Substitutions in a minibinder against a thermonuclease family protein

The target is a thermonuclease family protein from Rhodobacterales, or possibly one domain of it. Its binding site combines nonpolar side chains on strands with polar, charged and aromatic residues on the neighbouring loops and helices.

Target sequence: MVTIAEANEITGKVTHVRDADTIEVNGIPIRFNGVDAPDKGQVNYYAGKEWVQNNYLGRKVKCILTGAKTYDRWVGTCYGAKGENISVRVIGAGWARDCPRYSGGKYRKYETARSRSVPMKKYCR

Starting minibinder, 66 residues: EPEPNFSPRQRRDMRRMKRSMRNVSPAQRRQMIRMMEKNGIVPGPGDPDYPPLTPAQVRWMARFLA

Here is the predicted structure of the unmutated complex.
């Protein structure tokens, strides 16, 4: 029995963390929709990546895909084993900010002072 | 339909995506490709390394990934 929701769902272990807004699940790269983390070379890039590694690398997650971005990534929202929204946690820990063009503003309430210091990319507006 | 132009970076990324899609079932792969065709592959505005794909490029990429 296959449904559209089931077809858009990937469950697996986090096999790699590219940065604070992009992970690989069973080798499949997934960018968190509506989340904007520092680029390499910006303040807290490595700290945010390390936080996601410490919390999720090698752990089972479930991701609901909604599209593709760039030529090698899918786009979606991922949940940890306790059902927690990883995007909410990453933003609440201060390692990324809301990207309102793609989120509709829904993560803004989880931002901290550190997350709001992330430079907002033009495409997030 | 003729093969559209892709940059070397685009070709490497398409090969990576095809390789990673071996990790899902054929049925799920087909559904993910249909979702990509409906929604397109959309680089963020102002990303000079990933210009928007033409409809022809999206169609060809979908066949390549299948």
């Amino acid at each position: 029995m296959v449904t559209i929701a089931e077809a858009n769902e990937i469950t697996g272990k986090v096999t790699h963390v590219r940065d604070a807004d992009t992970i690989e699940v069973n080798g499949i790269p997934i960018r968190f929709n509506g989340v904007d983390a520092p680029d390499k070379g910006q303040v807290n890039y490595y700290a945010g990546k390390e936080w996601v590694q410490n919390n999720y690398l090698g752990r089972k997650v479930k991701c609901i895909l909604t599209g593709a971005k760039t030529y090698d990534r899918w786009v979606g929202t991922c949940y940890g084993a306790k059902g927690e929204n990883i995007s909410v946690r990453v933003i609440g820990a201060g390692w990324a900010r809301d990207c309102p063009r793609y989120s509709g503003g829904k993560y803004r309430k989880y931002e901290t002072a550190r997350s709001r210091s992330v430079p907002m990319k033009k495409y997030c507006r | 339909e003729p093969e559209p132009n892709f940059s070397p970076r685009q070709r490497r990324d398409m090969r990576r995506m095809k390789r990673s899609m071996r990790n899902v079932s054929p049925a799920q792969r087909r559904q993910m490709i249909r979702m990509m065709e409906k929604n397109g592959i959309v680089p963020g505005p102002g990303d000079p390394d990933y210009p928007p794909l033409t409809p022809a490029q999206v169609r060809w990429m979908a066949r390549f990934l299948a």

All structures and binding outcomes here come from computation, and none has been measured. Substitutions are always in the binder, which meets the target mainly through its first two helices and the long loop after them. Each mutant is built on and compared with the baseline, meaning the best design so far.

Suppose Gln28Ile + Met32Val + Gly40Asp + Tyr50Ser were introduced into the binder. What would happen to its binding?

Result: It is predicted to weaken, so the starting design stays. In the baseline's second helix, Gln28 hydrogen-bonds to the backbone of target Glu9, and Met32 rests against target Ile10, Leu65 and Trp74. The mutant cannot be placed reliably, but isoleucine has no side-chain group for that bond, and valine may be too short for the nonpolar patch.

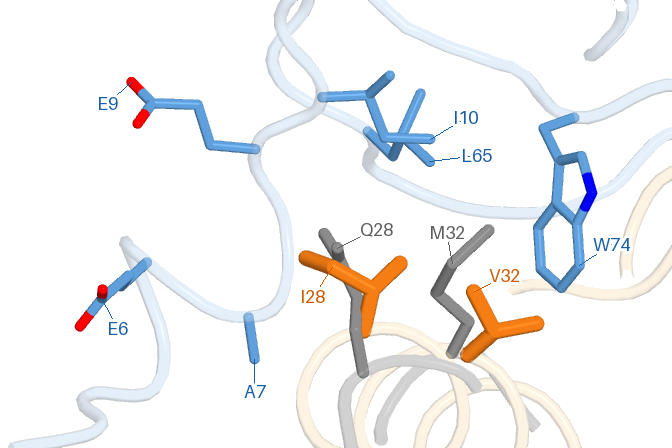
Met32Val and Gln28Ile near target Glu9, Leu65 and Trp74, with old side chains gray, new ones orange and target residues blue. Dashes in these pictures mark polar contacts in a single prediction; some don't hold up in repeat predictions, and the text doesn't count them.

Is this binder improved by Asn23Thr + Met32Tyr + Pro45Leu?

Result: It appears not; predicted binding is far worse, and no dependable pose emerges. Binder Asn23 normally hydrogen-bonds to the backbone of target Asn26, while Pro45 lies against target Tyr123. Threonine may miss that bond, and a rigid tyrosine may not fit where Met32 bends against the target's strands.

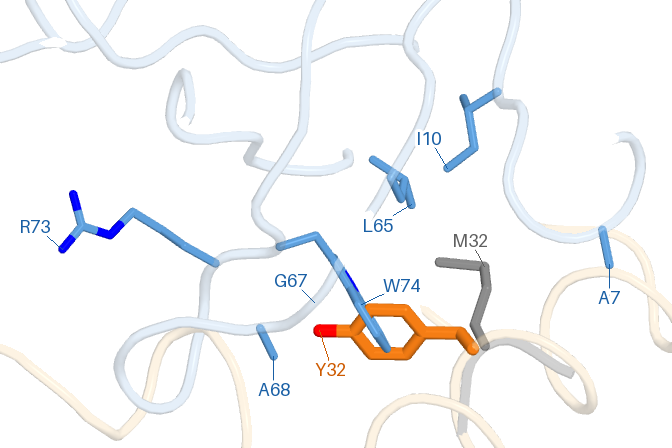
Met32Tyr, overlaid on the baseline pose beside target Ile10, Leu65 and Trp74.

Does Gln28Leu + Gln31Tyr + Ile41Leu compromise binding relative to the baseline?

Result: Yes, it is expected to. Leucine cannot supply Gln28's hydrogen bond, and Ile41Leu reshapes a side chain that leans on target Lys69. With the mutant's placement uncertain, either explanation remains a guess.

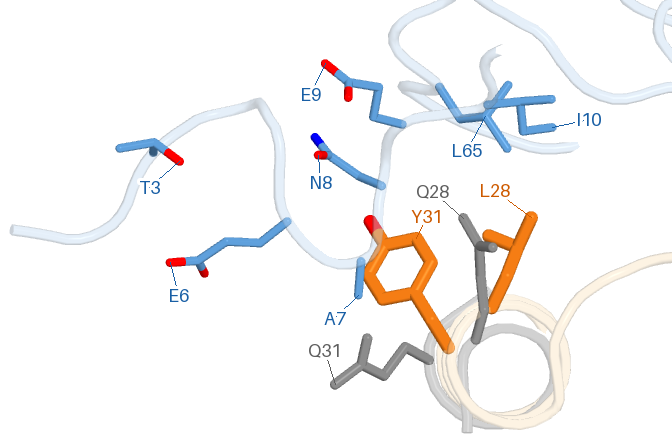
Gln28Leu and Gln31Tyr near target Ala7, Asn8 and Glu9.

How does Asn23His + Ile41Val + Pro51Glu + Leu53Phe rate as a modification?

Result: Harmful to predicted binding. His23 only grazes target Asn26, and the hydrogen bond there disappears. Val41 still meets target Lys69, while binder positions 51 and 53 make no lasting contact before or after. The lost asparagine bond is therefore a plausible cause.

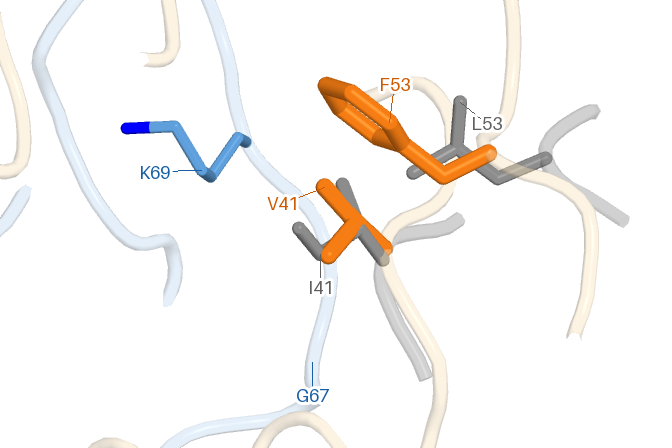
Ile41Val and Leu53Phe with target Gly67 and Lys69, the old binder overlaid on the new pose.

Does Gln10Val + Asp13Met + Met17Tyr + Gly40Tyr affect how the binder binds the target?

Result: It seems to: modelled binding weakens greatly, with no trustworthy pose. Binder Asp13 sits close to the similarly negative target Asp72, so removing its charge might seem helpful. Any benefit may be outweighed by putting a ring where Met17 meets target Asp72 and Trp74, or by losing the loop's flexible Gly40.

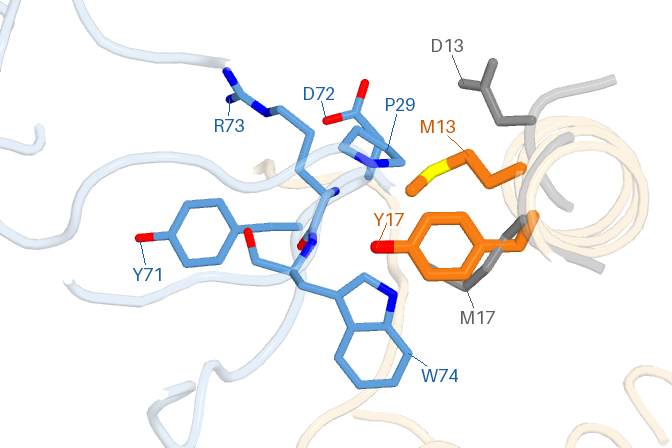
Met17Tyr and Asp13Met beside target Tyr71, Asp72 and Trp74.

Does the Pro43Thr + Pro45Asp + Tyr50Asp mutant retain, exceed or fall short of the baseline's binding?

Result: It is predicted to exceed it, and becomes the new baseline. Where Tyr50 simply lies against target Thr70 and Tyr71, Asp50 hydrogen-bonds to Thr70 and still touches Tyr71. Thr43 and Asp45 have much the same contacts as the prolines they replace. Elsewhere, binder Gln28 gains a hydrogen bond to target Asn8, and binder Ile41 and Val42 settle against target Ala68 and Lys69, respectively. The new polar contact and a more pliable loop may both contribute.

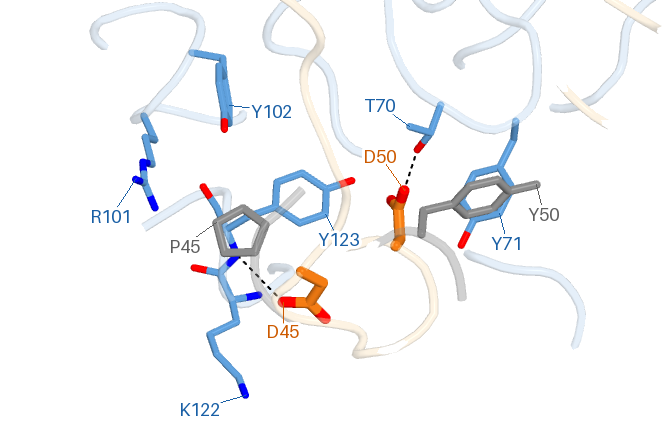
Pro45Asp and Tyr50Asp with target Thr70, Tyr71, Arg101 and Tyr123.

Suppose Lys38Arg + Thr43Pro + Asp45Pro were introduced. What would happen to binding?

Result: It is expected to weaken, so the baseline stands. Pro45 adds contacts with target Arg31 and Lys69, plus a backbone hydrogen bond to target Arg73. However, binder Val42 loses its backbone bond with target Ala68 and its contact with Lys69, and binder Gln28 lets go of target Asn8. Proline at 43 may restrict the backbone beside Val42, though it is not tested alone.

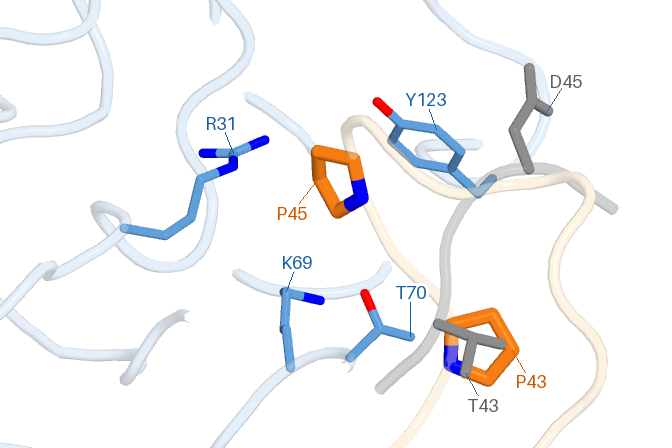
Asp45Pro and Thr43Pro near target Arg31, Lys69 and Tyr123, the old binder overlaid on the new pose.

Is the binder improved by Met35Leu + Lys38Arg + Asp45Pro + Leu53Tyr?

Result: It appears so; predicted binding improves, and all four substitutions enter the baseline. The pose shifts, and Pro45 nestles among target Arg31, Val75, Tyr102 and Tyr123, a setting that plausibly suits its compact nonpolar ring. Tyr53 hydrogen-bonds to target Lys69, whereas leucine had no stable partner. Leu35 stays against target Leu65, Thr66 and Gly67 but trades Trp74 for Asn8, and Arg38 makes no persistent contact.

Lys38Arg and Asp45Pro also occur in the preceding mutant. The opposite outcomes thus point to Leu35, Tyr53, keeping Thr43, or some combination of these.

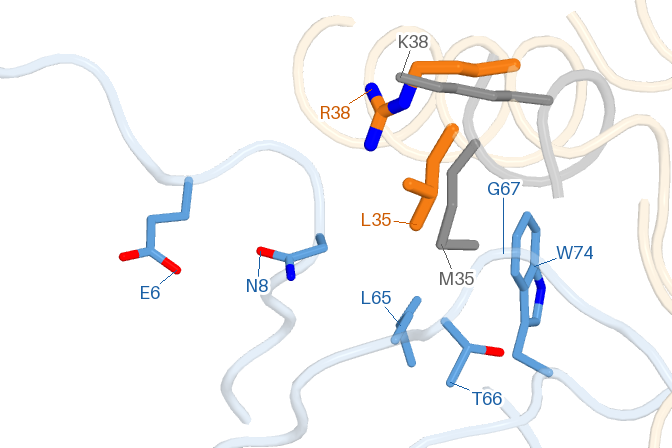
Met35Leu and Lys38Arg near target Glu6, Asn8, Leu65 and Trp74.

Does Arg9Leu + Asp13Val + Gly44Val compromise binding relative to this baseline?

Result: Yes, computed binding is weaker. Val13 keeps its neighbours, but Leu9 only brushes target Tyr71, and Val44 loses glycine's backbone hydrogen bond with target Lys69. Next door, Pro45 slips away from target Arg31 and Tyr102. Glycine may permit a loop shape that branched valine resists.

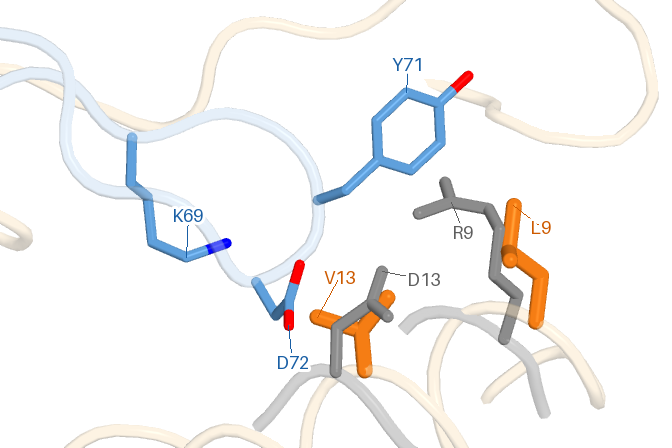
Asp13Val and Arg9Leu beside target Lys69, Tyr71 and Asp72.

How does Arg9Lys + Met32Arg + Asp47Ala rate as a modification?

Result: Very harmful, by prediction, and the binder finds no convincing position. Met32Arg brings a charge to the nonpolar surface of target Leu65 and Trp74, which is probably costly. The binder's Arg9 contact with target Tyr71 and its Asp47 contact with target Thr70 are also at risk.

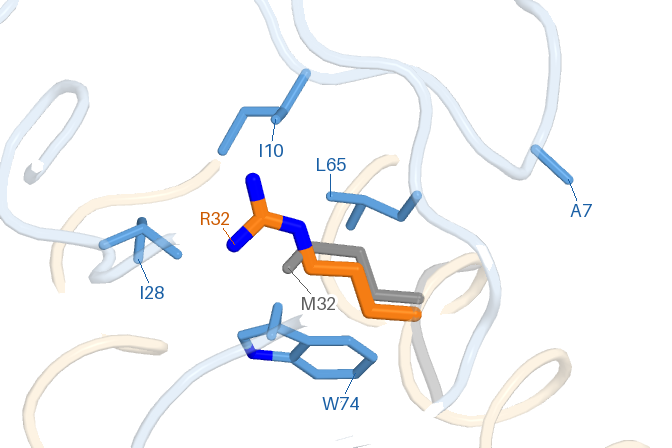
Met32Arg, overlaid on the baseline pose near target Ile28, Leu65 and Trp74.

Does Val24Tyr + Met32Val + Met36Tyr affect how the binder binds?

Result: It seems to: predicted binding falls sharply, and the pose is unresolved. The original side chains together cover target Ile28, Leu65 and Trp74. Enlarging two and shortening the third probably spoils the fit, suggesting that this patch needs the proper shape as well as hydrophobic character.

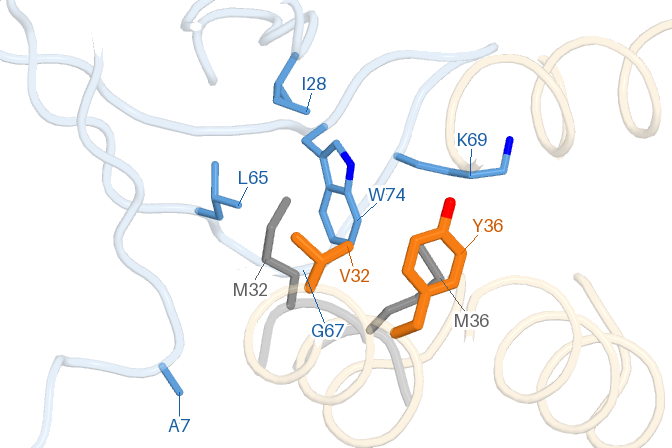
Met32Val and Met36Tyr, overlaid on the baseline pose by target Leu65 and Trp74.

Does the Asn39Glu + Gly46Leu + Tyr53Asp mutant retain, exceed or fall short of the baseline's binding?

Result: It is computed to fall far short, with no reliable placement. Binder Asn39 hydrogen-bonds to the backbone of target Thr66, and Tyr53 to target Lys69. Glutamate lacks asparagine's donor group, while aspartate, despite its complementary charge, may be too short to reach the lysine.

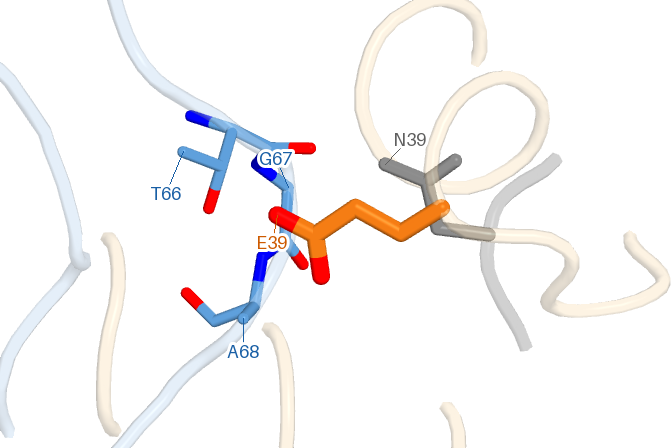
Asn39Glu, overlaid on the baseline pose beside target Thr66, Gly67 and Ala68.

Suppose Asp13Gln + Met36Phe + Pro45Asp + Asp47Glu were introduced. What would happen to binding?

Result: It is predicted to weaken greatly. The pose shifts, with Asp45 forming a salt bridge to target Arg31, and Glu47 to target Arg31 and Arg73. Yet position 45 leaves target Val75, Tyr102 and Tyr123, and binder Gly44 and Tyr53 lose their hydrogen bonds with target Lys69. Gln13 and Phe36 keep their predecessors' partners. The charge pairs may draw the loop out of a better arrangement. Since Asp45 belongs to an earlier improvement, its effect probably depends on its surroundings.

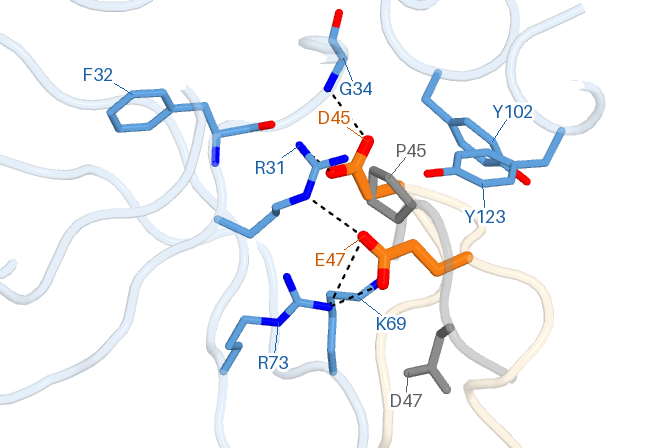
Pro45Asp and Asp47Glu among target Arg31, Arg73, Tyr102 and Tyr123.

Is the binder improved by Asp13Leu + Val24Met + Ile33Val + Pro48Ile?

Result: It appears not; modelled binding is much worse. In the baseline, Asp13 and Pro48 both touch target Tyr71, and Val24 touches target Ile28. Losing proline's rigidity or valine's compactness could disturb these contacts, but without a credible pose the cause stays open.

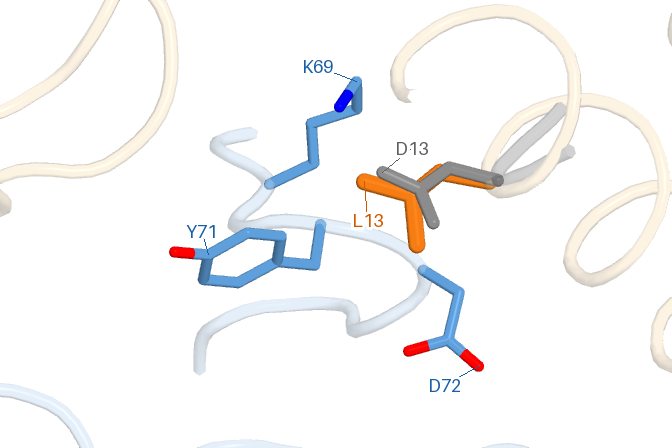
Asp13Leu, overlaid on the baseline pose near target Tyr71 and Asp72.

Does Met17Arg + Ile41Gly + Thr43Pro compromise binding relative to the baseline?

Result: Yes, severely in the prediction, which offers no settled pose. Binder Met17 and Ile41 both rest on target Lys69, and Met17 also reaches target Asp72 and Trp74. Arginine could pair with the aspartate but might repel the lysine, while glycine removes the side chain at 41 altogether.

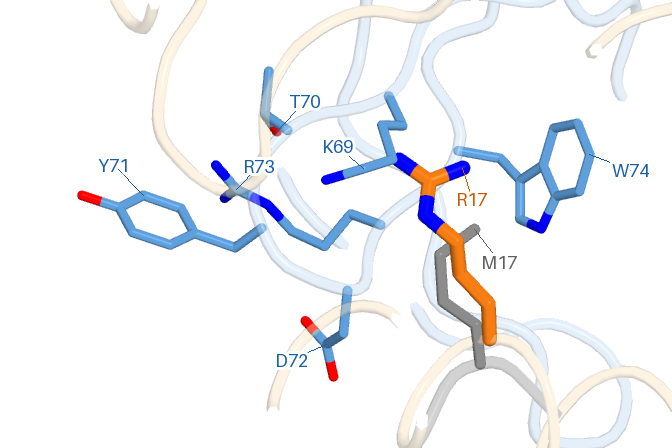
Met17Arg, overlaid on the baseline pose among target Lys69, Asp72 and Trp74.

How does Ile41Arg + Pro45Leu + Asp47Tyr + Tyr53Arg rate as a modification?

Result: Harmful to expected binding. Leu45 keeps most of proline's neighbours and gains a backbone hydrogen bond to target Thr70, while Tyr47 meets target Tyr71 as binder Pro48 leaves it. Neither new arginine holds on to the target, so the contacts of Ile41 and Tyr53 with target Lys69 vanish. Repulsion between positive charges is a reasonable explanation.

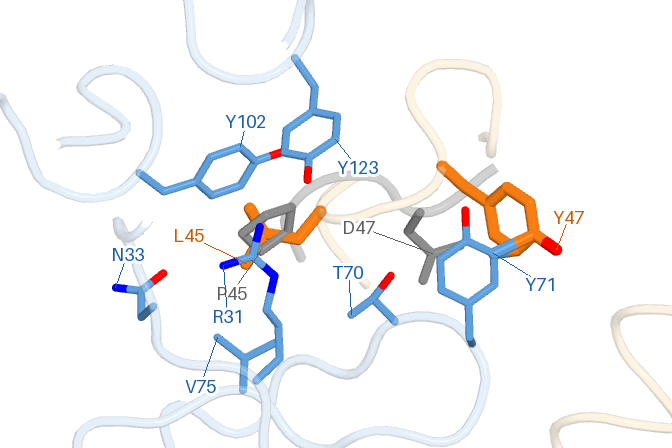
Pro45Leu and Asp47Tyr with target Thr70, Tyr71, Val75 and Tyr102.

Does Met21Tyr + Asn39Tyr + Pro45Tyr affect how the binder binds the target?

Result: It seems to: computed binding is far weaker. Tyr45 keeps proline's contacts and adds hydrogen bonds to target Asn33 and the backbone of Gly34, while Tyr21 hydrogen-bonds to target Trp74. Against this, position 39 loses its bond to target Thr66, binder Met17 leaves target Trp74, and binder Asn23 loses its bonds with target Asn26. The bulky rings may win local contacts while displacing the helices.

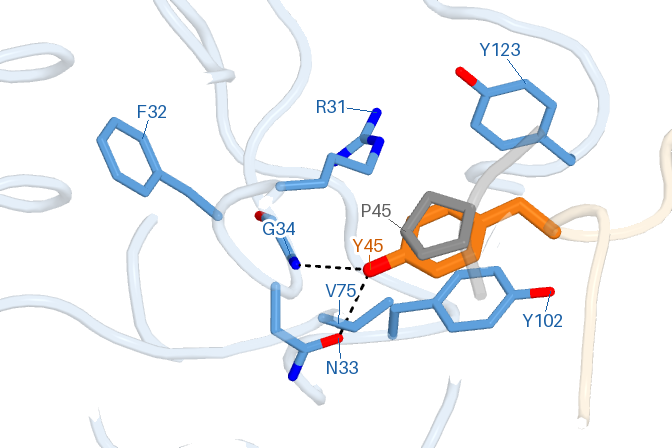
Pro45Tyr among target Arg31, Asn33, Gly34, Tyr102 and Tyr123.

Does the Ser20Ile + Gln28Tyr + Asn39His + Gly44Lys mutant retain, exceed or fall short of the baseline's binding?

Result: It is predicted to fall far short, and its position on the target is uncertain. Binder Gln28, Asn39 and Gly44 all hydrogen-bond to the target's backbone, so several anchors are changed together. Lys44 may also be repelled by target Lys69, and Ile20 may crowd target Ile28.

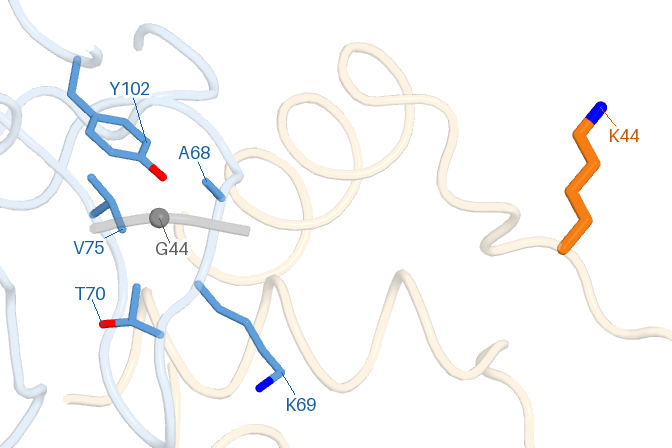
Gly44Lys, overlaid on the baseline pose near target Lys69, Thr70 and Tyr102.

The best design overall differs from the start by Met35Leu + Lys38Arg + Pro43Thr + Tyr50Asp + Leu53Tyr, with position 45 back at proline. It is predicted to bind far better than the starting binder, and its interface is modelled with confidence.

Final sequence: EPEPNFSPRQRRDMRRMKRSMRNVSPAQRRQMIRLMERNGIVTGPGDPDDPPYTPAQVRWMARFLA

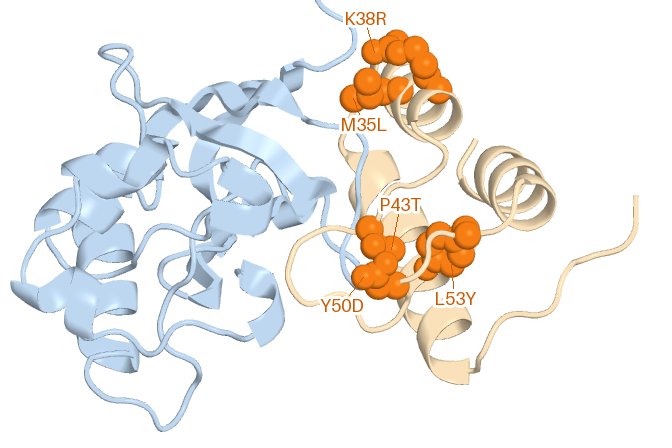
The final complex, with the target pale blue, the binder pale orange and the side chains that differ from the start as orange spheres.

Because substitutions come in groups, the preferences at single positions are inferences. Over target Ile28, Leu65 and Trp74, the predictions favor nonpolar side chains without rings: flexible methionines at binder positions 17, 21, 32 and 36, valine at 24 and leucine at 35. Around this patch, they favor the binder amides Asn23, Gln28 and Asn39, which hydrogen-bond to the target's backbone.

In the long loop, the predictions favor surrounding target Lys69 with a nonpolar Ile41, backbone hydrogen bonds from Val42 and Gly44, and a hydrogen bond from Tyr53. In that setting, binder Pro45 suits the surface formed by target Arg31, Val75, Tyr102 and Tyr123, and binder Asp50 supplies a salt bridge to target Arg101.

The predictions argue against aromatic or charged replacements for the interface methionines, positive charges beside target Lys69, and a side chain at binder position 44. They also discourage gaining salt bridges or hydrogen bonds at the expense of existing bonds to the target's backbone.